# Reading the interface between a nanobody and a DUF551 protein

The target, a DUF551 domain-containing protein from Hyphomicrobiales (possibly a single domain of it): MSDVGMITTVTDACVFVRQWFGWADELAGGPITAPFEVPDAIKCVNRQLGKLWLPNHDLPEPEVDLFSVQDRLVSPHCFEQDADGVVAAIWENQYVWGCGFKPSTGSQLWVSGDWPDAQSDMGAWRPTPDRVDTPIIFVLLANMMWASEMSEMDDADKRPTGIDRPLWRVGPWHGFDGFWINDARDIIRMQGLGWGLTAWRT

The starting binder, a 113-residue nanobody: QVQLQESGGGLVQAGGSLRLSCAASGNIGVPYLMGWYRQAPGKEREFVAAITINRKTYYADSVKGRFTISRDNAKNTVYLQMNSLKPEDTAVYYCASNMAYYWGQGTQVTVSS

Predicted structure:
């Protein structure tokens, strides 16, 4: 019987990230003071990991640049609505794409930039049928892997044996097709766009 | 909007060396990951080497010990030093920025015996 994936919610992703780095307690951020409703997924990240957005004075060991090591998960303290009411929540490292929300549409995912089905200037937002939760989970897991001390890259079809359990199942999303984990839960692989990254704990 | 310009390809005898360069331009920040891929005739594109902004390096097994990737973040330029070249290294070499969202036009490397 194959697993359907260990991670199905933003909470699952946050808990997994804490376990991956050995952080026992929630790393709560300060109150979100945005003058508009913020999606529950972002409130969850703030409660579970939001201390990592704060200046680095008492962060857990090891210290990890989880929210900006590669793609950028925007701090709720930096949220600003644009003229159309959209708030950017995620920027791709080179601004190829962006993800956001409009408070009036709740958790509905809004996107900007270059996507397989459409291209636009950055900051020209459009709604999608998806939820903002999906790209948040992606950035949390991908940045966890880029922040891991031990890792290797190879071609996507060279996945090491024994890393076959789904960690998080995601549909096609910017050429990315998923995350896998071994039985011991100490080796993770992500792959897409013709390459794979494998990261492990020691 | 983002442009990647490769240079340094050419014809070289087996056992020789080449140094490829790729400069990134446009209104972009410093890319987290820059890398090199190659495609030989009739084959799929394959990973060669990559380097992070903090200079952590990754190599395909087929090039470890022979190729060295480096970068100059101030110039947004990545380099591939290719030593001990073999005929099987013959390919078009592509520079890629970040997670392969941006690609150069490629530069031909031909290794003759």
């Amino acid at each position: 019987m194959s697993d359907v994936g260990m991670i199905t919610t933003v909470t699952d992703a946050c808990v997994f990230v804490r376990q991956w780095f050995g952080w026992a307690d929630e790393l709560a951020g300060g109150p979100i003071t945005a003058p508009f409703e913020v999606p529950d997924a972002i409130k969850c990240v703030n409660r579970q990991l939001g201390k990592l957005w704060l200046p680095n004075h008492d962060l857990p060991e090891p210290e990890v640049d989880l929210f900006s090591v590669q793609d950028r998960l925007v701090s709720p303290h930096c949220f600003e609505q644009d003229a159309d009411g959209v708030v950017a929540a995620i920027w791709e490292n080179q601004y190829v794409w962006g993800c956001g929300f409009k408070p009036s549409t709740g958790s509905q995912l809004w996107v900007s930039g270059d996507w397989p089905d459409a291209q636009s200037d950055m900051g020209a937002w459009r709604p999608t049928p998806d939820r903002v939760d999906t790209p948040i989970i992606f950035v949390l897991l991908a940045n966890m892997m880029w922040a891991s001390e031990m890792s290797e890259m190879d071609d996507a079809d060279k996945r090491p044996t024994g890393i076959d359990r789904p960690l998080w199942r995601v549909g096609p999303w910017h050429g990315f097709d998923g995350f896998w984990i071994n039985d011991a839960r100490d080796i993770i692989r992500m792959q897409g766009l013709g390459w794979g990254l494998t990261a492990w704990r020691t | 909007q983002v442009q990647l310009q490769e240079s340094g390809g050419g014809l070289v005898q087996a056992g020789g060396s080449l140094r490829l360069s790729c400069a990134a331009s446009g209104n972009i920040g410093v890319p987290y990951l820059m890398g090199w891929y190659r495609q030989a005739p009739g084959k799929e594109r394959e990973f060669v080497a990559a380097i992070t902004i903090n200079r952590k390096t990754y190599y395909a097994d087929s090039v470890k010990g022979r190729f060295t990737i480096s970068r100059d973040n101030a110039k947004n330029t990545v380099y591939l030093q290719m030593n001990s070249l073999k005929p099987e290294d013959t390919a078009v070499y592509y520079c890629a920025s970040n997670m392969a969202y941006y690609w150069g036009q490629g530069t031909q490397v031909t290794v003759s015996s």

Numbering runs sequentially along each chain rather than by an antibody scheme. All structures here were computed, and every statement about binding is a prediction from a modelled interface, not a measurement.

The site on the target comprised helical Trp146, a strand from Met150 to Asp155, the strand residues Trp97, Trp195 and Leu197, and several loops, including Val69–Gln70 and Glu92–Val96. The binder's CDR1 lay against those two loops and Trp146. Its CDR2 and framework Phe47 met the Met150 strand, while CDR3 reached Gln70, the Glu92–Trp97 stretch and Trp195.

Each mutant carried one swap and was compared with the incumbent, the best design up to that point.

## 1. Serine in place of Lys56

Given serine in place of Lys56, the binder was predicted to bind far worse. This CDR2 lysine had hydrogen-bonded to the target's Ser151 and the backbone of Glu149. The mutant could not be placed reliably, but serine was probably too short to reach those partners.

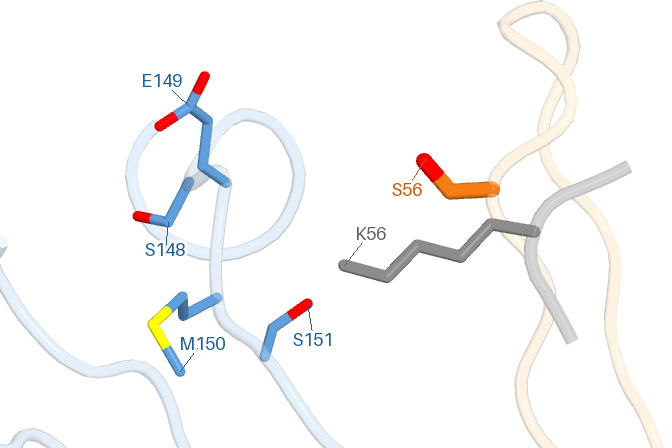
Serine in place of Lys56 near target Ser148–Ser151, with the old side chain gray, the new one orange and target residues blue. In every panel, a dashed line is a polar contact in that particular model; the discussion ignores those that don't recur across predictions.

## 2. Glycine in place of Asn54

Predicted engagement waned with glycine in place of Asn54. Neither residue at this CDR2 position touched the target consistently, and the binder's Lys56 even gained a hydrogen bond to the backbone of target Ser148. The contacts left the decline unexplained.

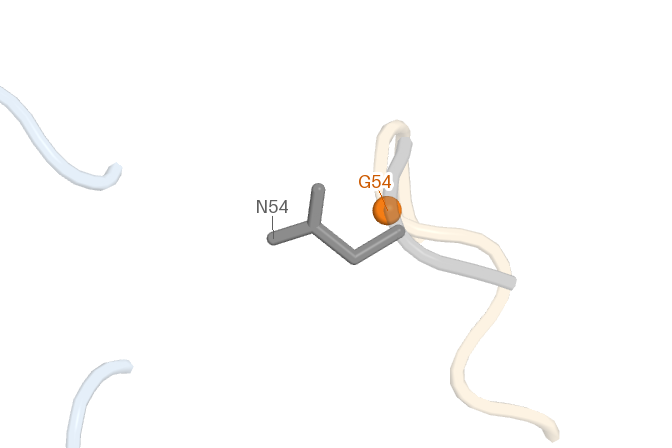
Glycine in place of Asn54, with no target residue close enough to draw.

## 3. Threonine in place of Tyr58

The sequence with threonine in place of Tyr58 was expected to bind much more loosely. This CDR2 tyrosine had rested against the target's Ser151, Glu152, Met153 and Leu197, and hydrogen-bonded to Ser151. No trustworthy pose emerged. Threonine kept a hydroxyl but presumably could not cover the same surface.

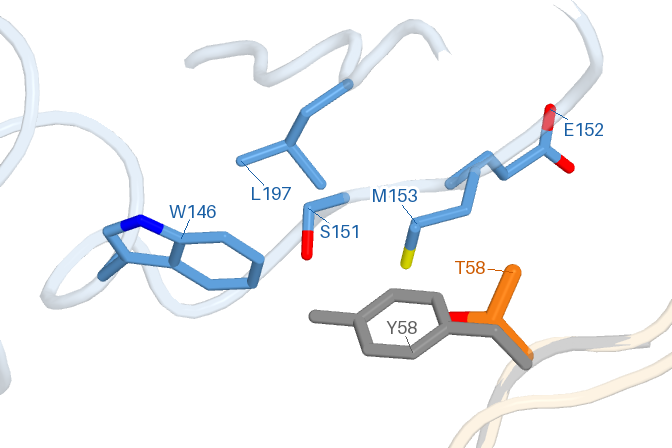
Threonine in place of Tyr58, laid onto the earlier pose beside target Trp146, Ser151–Met153 and Leu197.

## 4. Threonine in place of Val30

The computed consequence of threonine in place of Val30 was stronger binding, and this mutant became the incumbent. The CDR1 valine had grazed the target's Asn93, while threonine brushed both Asn93 and Gln94. Elsewhere, binder Lys56 gained a bond to the backbone of target Ser148, but binder Ser97 lost its bond to Gln94 and Asn98 left Asn93. A hydroxyl may suit this polar edge better than a methyl, though such light contacts settled little.

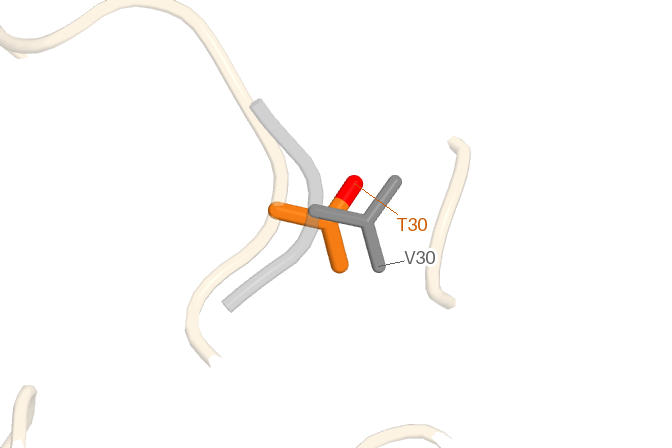
Threonine in place of Val30, with no target residue near enough to show.

## 5. Isoleucine in place of Tyr58

With isoleucine in place of Tyr58, the modelled grip loosened sharply. The incumbent's tyrosine also touched the target's Trp146, whereas the mutant had no dependable pose. Hydrophobicity alone seemed insufficient, perhaps because a branched chain cannot lie flat as a ring does.

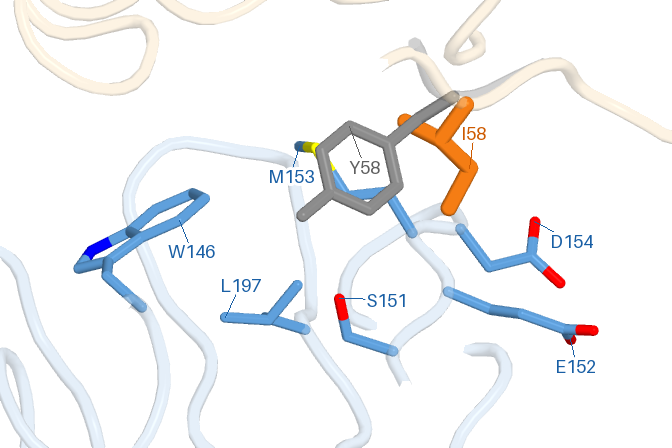
Isoleucine in place of Tyr58, laid onto the earlier pose beside target Trp146, Ser151–Asp154 and Leu197.

## 6. Leucine in place of Tyr32

Owing to leucine in place of Tyr32, the predicted complex weakened greatly. The CDR1 tyrosine had nestled against the target's Val69, Gln70 and Trp146, with its backbone bonded to Asn93. The mutant's placement was uncertain, but leucine plausibly lacked the reach and flat face to span that patch.

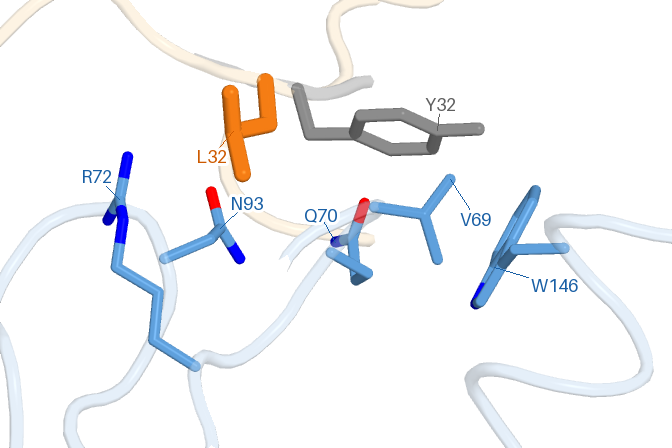
Leucine in place of Tyr32, with target Val69, Gln70, Arg72, Asn93 and Trp146.

## 7. Arginine in place of Lys56

Given arginine in place of Lys56, the binder was expected to bind about as well, and the incumbent stayed. Arginine kept the hydrogen bonds to the target's Ser151 and the backbones of Ser148 and Glu149, and added packing against Glu149. Either long, positively charged donor apparently served.

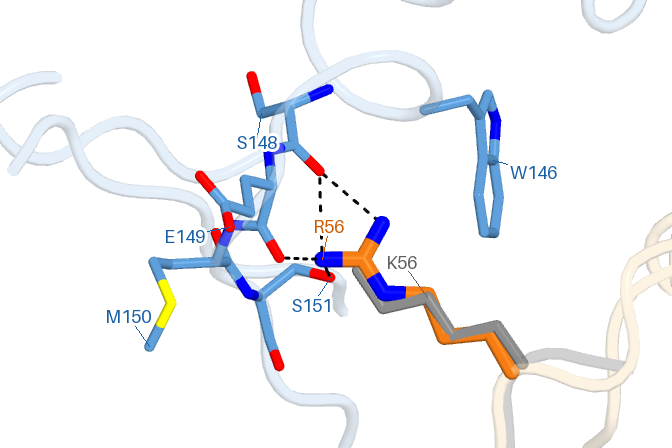
Arginine in place of Lys56, with target Trp146 and Ser148–Ser151.

## 8. Serine in place of Tyr32

With serine in place of Tyr32, computed engagement fell steeply. Serine stayed against the target's Gln70 and Asn93, with hydrogen bonds to both, but missed Val69 and Trp146. Binder Leu33 also lost target Met153, and binder Tyr101 its bond to target Trp97. A new polar bond evidently could not replace the ring's packing.

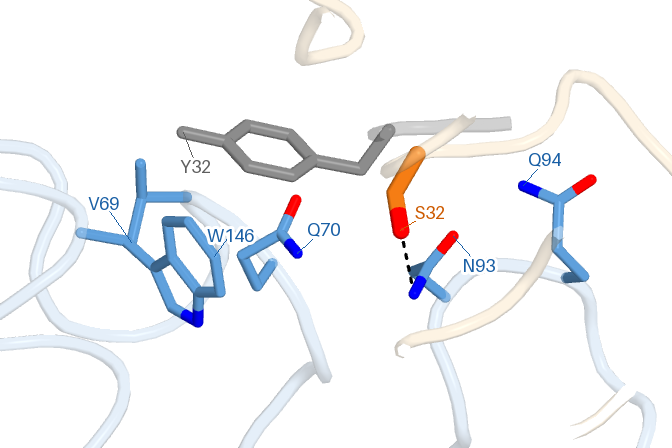
Serine in place of Tyr32, with target Val69, Gln70, Asn93, Gln94 and Trp146.

## 9. Threonine in place of Tyr32

The sequence containing threonine in place of Tyr32 was predicted to bind far more loosely. Threonine touched the target's Gln70 and added a bond to Asn93, but it too missed Val69 and Trp146. The binder's Leu33 and Tyr101 suffered the same losses as with serine, and its Met99 reaching target Phe176 did not compensate.

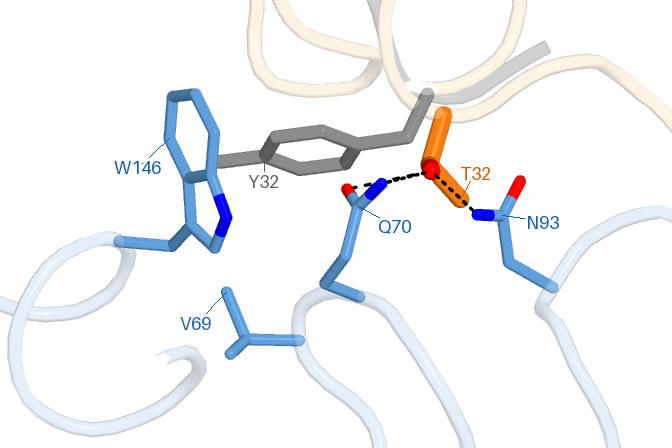
Threonine in place of Tyr32, with target Val69, Gln70, Asn93 and Trp146.

## 10. Arginine in place of Tyr58

The modelled consequence of arginine in place of Tyr58 was much weaker binding. No credible pose was found. Arginine had length, but its flexible, charged side chain probably suited the target's Trp146, Met153 and Leu197 less well than the ring had.

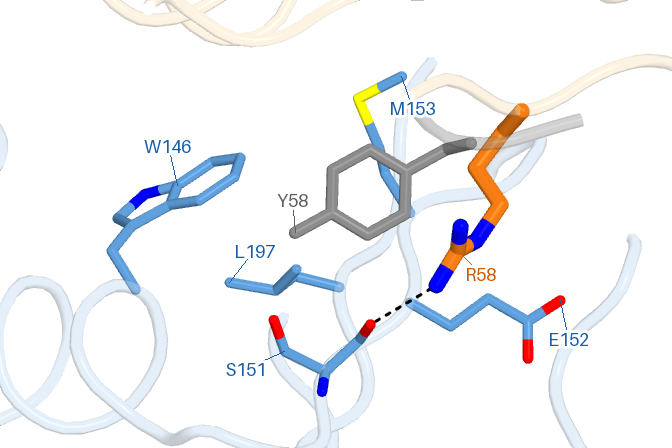
Arginine in place of Tyr58, with target Trp146, Ser151–Met153 and Leu197.

## 11. Lysine in place of Ile28

With lysine in place of Ile28, the predicted grip tightened, making this the new incumbent. The CDR1 isoleucine had only skimmed the target's Gln94. Lysine lay against target Tyr95, and the binder's neighbouring Asn27 gained a hydrogen bond to Gln94. Lysine's long hydrocarbon stem can rest on a ring while its charge stays in water, which may explain the gain.

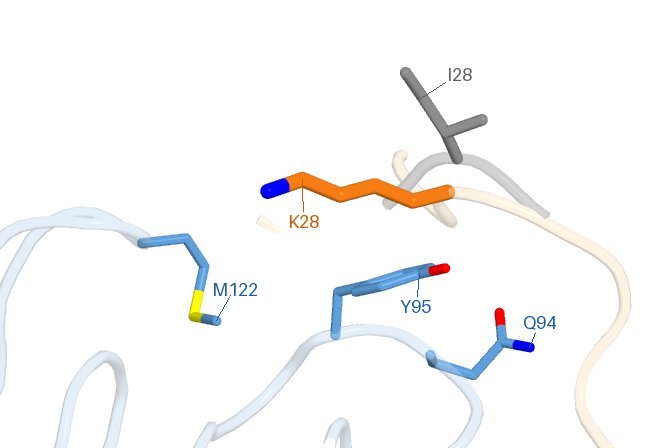
Lysine in place of Ile28, with target Gln94, Tyr95 and Met122.

## 12. Lysine in place of Tyr102

Owing to lysine in place of Tyr102, the computed complex weakened severely. This CDR3 tyrosine had covered the target's Val96, whereas lysine made no lasting contact. Binder Asn98 also lost target Gln94, and binder Met99 lost target Gln70 and Trp146, suggesting that the ring had helped seat the whole loop.

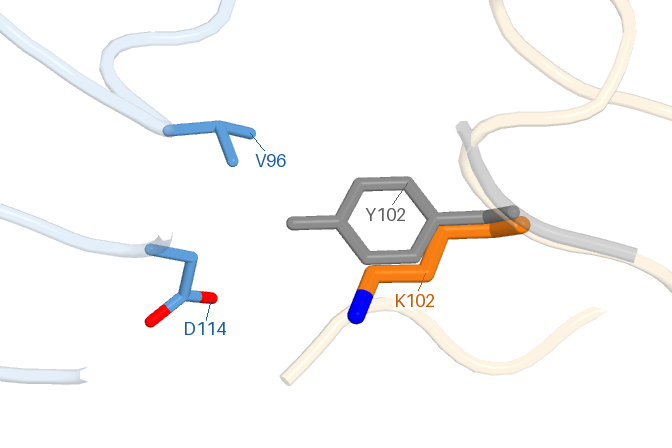
Lysine in place of Tyr102, with target Val96 and Asp114.

## 13. Phenylalanine in place of Tyr58

Given phenylalanine in place of Tyr58, the binder was predicted to bind much as before, so the incumbent remained. The hydrogen bond to the target's Ser151 disappeared, but all the packing survived. Alongside the threonine, isoleucine and arginine mutants, this pointed to the ring as essential and the hydroxyl as dispensable.

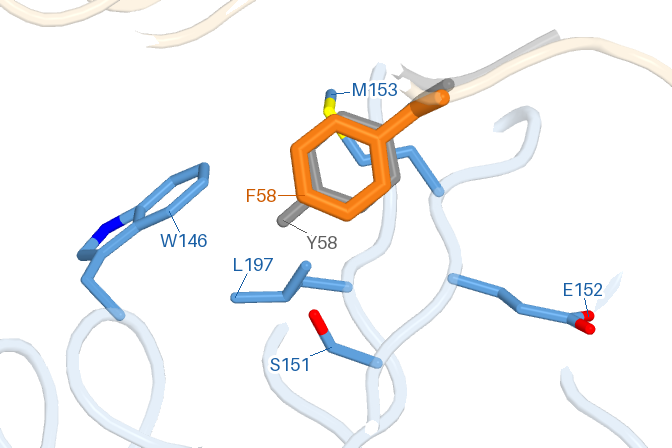
Phenylalanine in place of Tyr58, with target Trp146, Ser151–Met153 and Leu197.

## 14. Glycine in place of Asn98

With glycine in place of Asn98, modelled engagement intensified, and the mutant took over as incumbent. The CDR3 asparagine had leaned on the target's Gln94, while glycine hydrogen-bonded to it through the backbone. The binder's Ser97 also bonded to Gln94 and its Tyr102 packed there, although Asn27 and Thr30 gave up their bonds to it. Removing the side chain may have let CDR3 settle more closely around this glutamine.

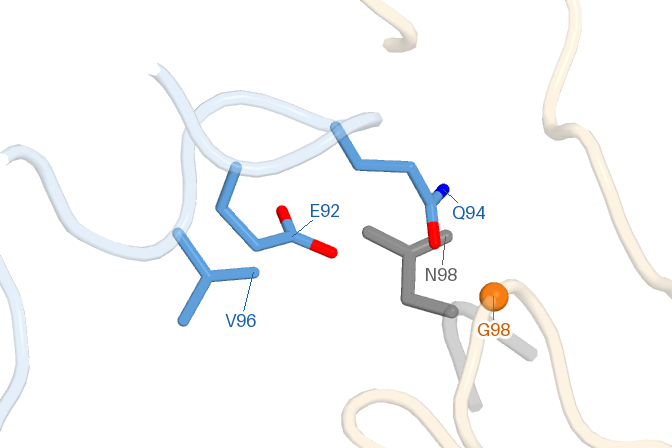
Glycine in place of Asn98, with target Glu92, Gln94 and Val96.

## 15. Threonine in place of Tyr32

The sequence with threonine in place of Tyr32, now on the newer incumbent, was expected to bind more loosely, though the drop was smaller than before. Threonine bonded to the target's Gln70 and Asn93 but surrendered Val69 and Trp146, including a bond to the Trp146 backbone. Binder Leu33 lost target Met153 and binder Gly98 its bond to target Gln94, while binder Met99 gained target Phe138. The ring still seemed necessary.

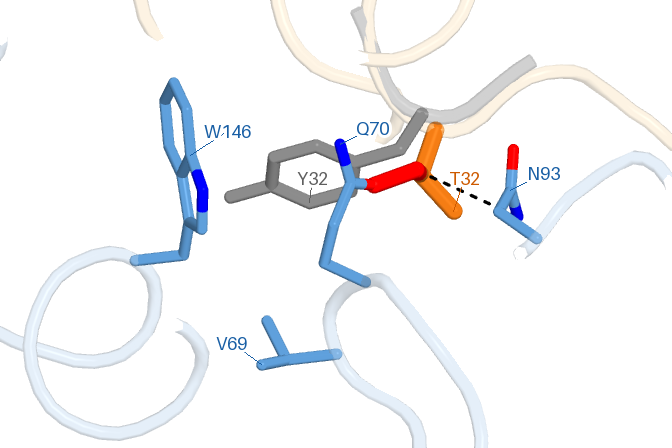
Threonine in place of Tyr32, with target Val69, Gln70, Asn93 and Trp146.

## 16. Phenylalanine in place of Tyr32

The predicted consequence of phenylalanine in place of Tyr32 was roughly preserved binding, and the incumbent stood. The ring still met the target's Val69, Gln70 and Trp146, though the bond to the Trp146 backbone vanished. Binder Gly98 and Tyr102 lost their contacts with target Gln94, and binder Glu44 neared the like-charged target Asp157, without evident net cost. Again, aromatic packing appeared to matter more than the hydroxyl.

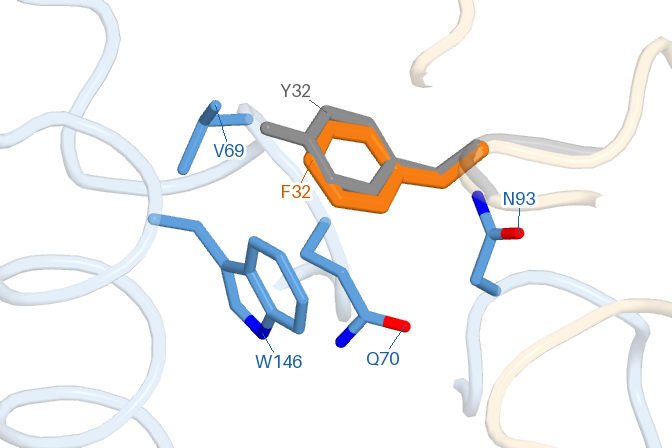
Phenylalanine in place of Tyr32, with target Val69, Gln70, Asn93 and Trp146.

## 17. Glycine in place of Lys56

With glycine in place of Lys56, the computed grip loosened. The bonds to the target's Ser148, Glu149 and Ser151 all disappeared. Binder Tyr32 lost its bond to target Trp146, and binder Gly98 and Tyr102 left target Gln94, although binder Met99 gained target Phe176. Like the serine and arginine results, this suggested a need for a long donor.

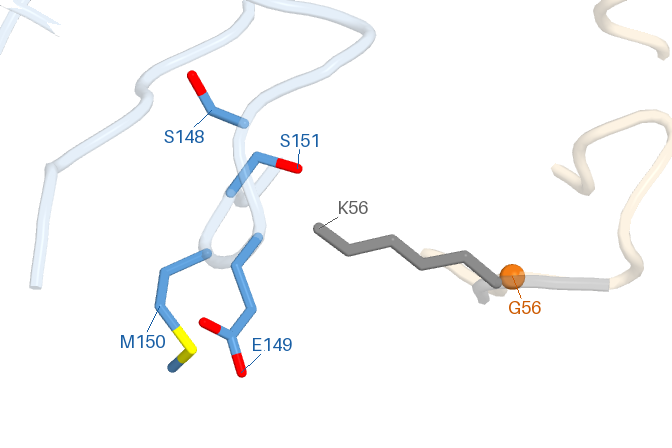
Glycine in place of Lys56, with target Ser148–Ser151.

## 18. Histidine in place of Pro31

Owing to histidine in place of Pro31, the modelled complex weakened. Histidine traded the CDR1 proline's packing on the target's Gln94 for a hydrogen bond. Binder Thr30 gained a bond to target Asn93, but framework Tyr37 lost its contact with target Trp195. Proline's rigidity may have been worth more than the added bonds.

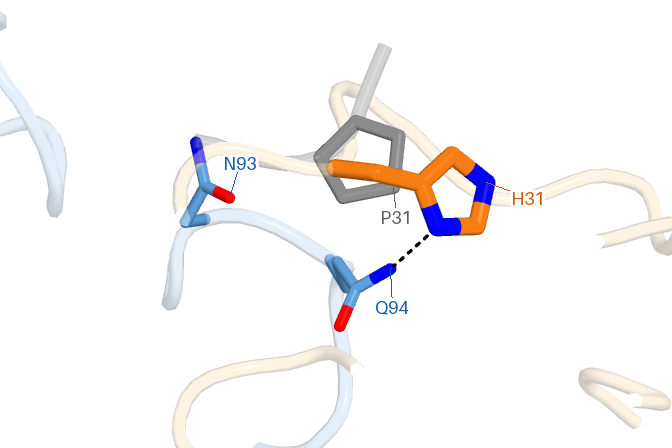
Histidine in place of Pro31, with target Asn93 and Gln94.

## The final design and what the target favors

The best design was mutant 14, carrying lysine in place of Ile28, threonine in place of Val30 and glycine in place of Asn98. Its interface was modelled with confidence, and it was predicted to bind far better than the starting nanobody.

Its sequence: QVQLQESGGGLVQAGGSLRLSCAASGNKGTPYLMGWYRQAPGKEREFVAAITINRKTYYADSVKGRFTISRDNAKNTVYLQMNSLKPEDTAVYYCASGMAYYWGQGTQVTVSS

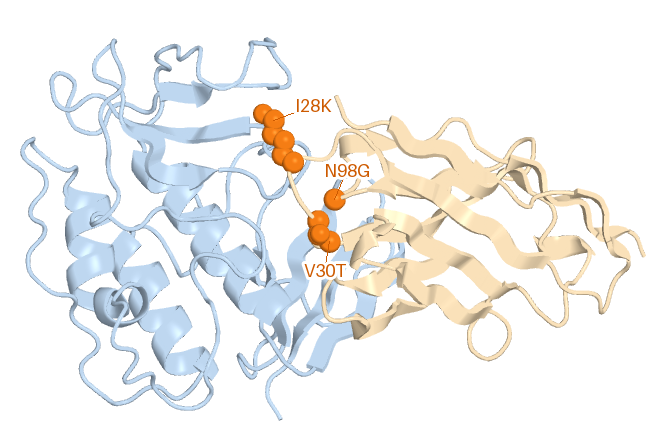
The whole final complex, with the target pale blue, the binder pale orange and side chains that differ from the start as orange spheres.

The predictions favored an aromatic ring, tyrosine or phenylalanine, at binder positions 32 and 58. The first covered the target's Val69, Gln70 and Trp146, and the second its Trp146, Ser151–Met153 and Leu197. They also favored lysine or arginine at 56, reaching target Ser148, Glu149 and Ser151, and tyrosine over lysine at 102, against target Val96. Around the target's Asn93–Tyr95 loop, the preferred binder residues were Lys28, Thr30, Pro31 and Gly98. The binder's Leu33, Phe47, Met99 and Tyr101 also packed into the interface but were never varied.

The swaps to avoid, by these predictions, were non-aromatic residues at 32 or 58, short ones at 56, lysine at 102, histidine at 31 and glycine at 54. In these models, an extra hydrogen bond did not make up for the loss of a well-seated ring.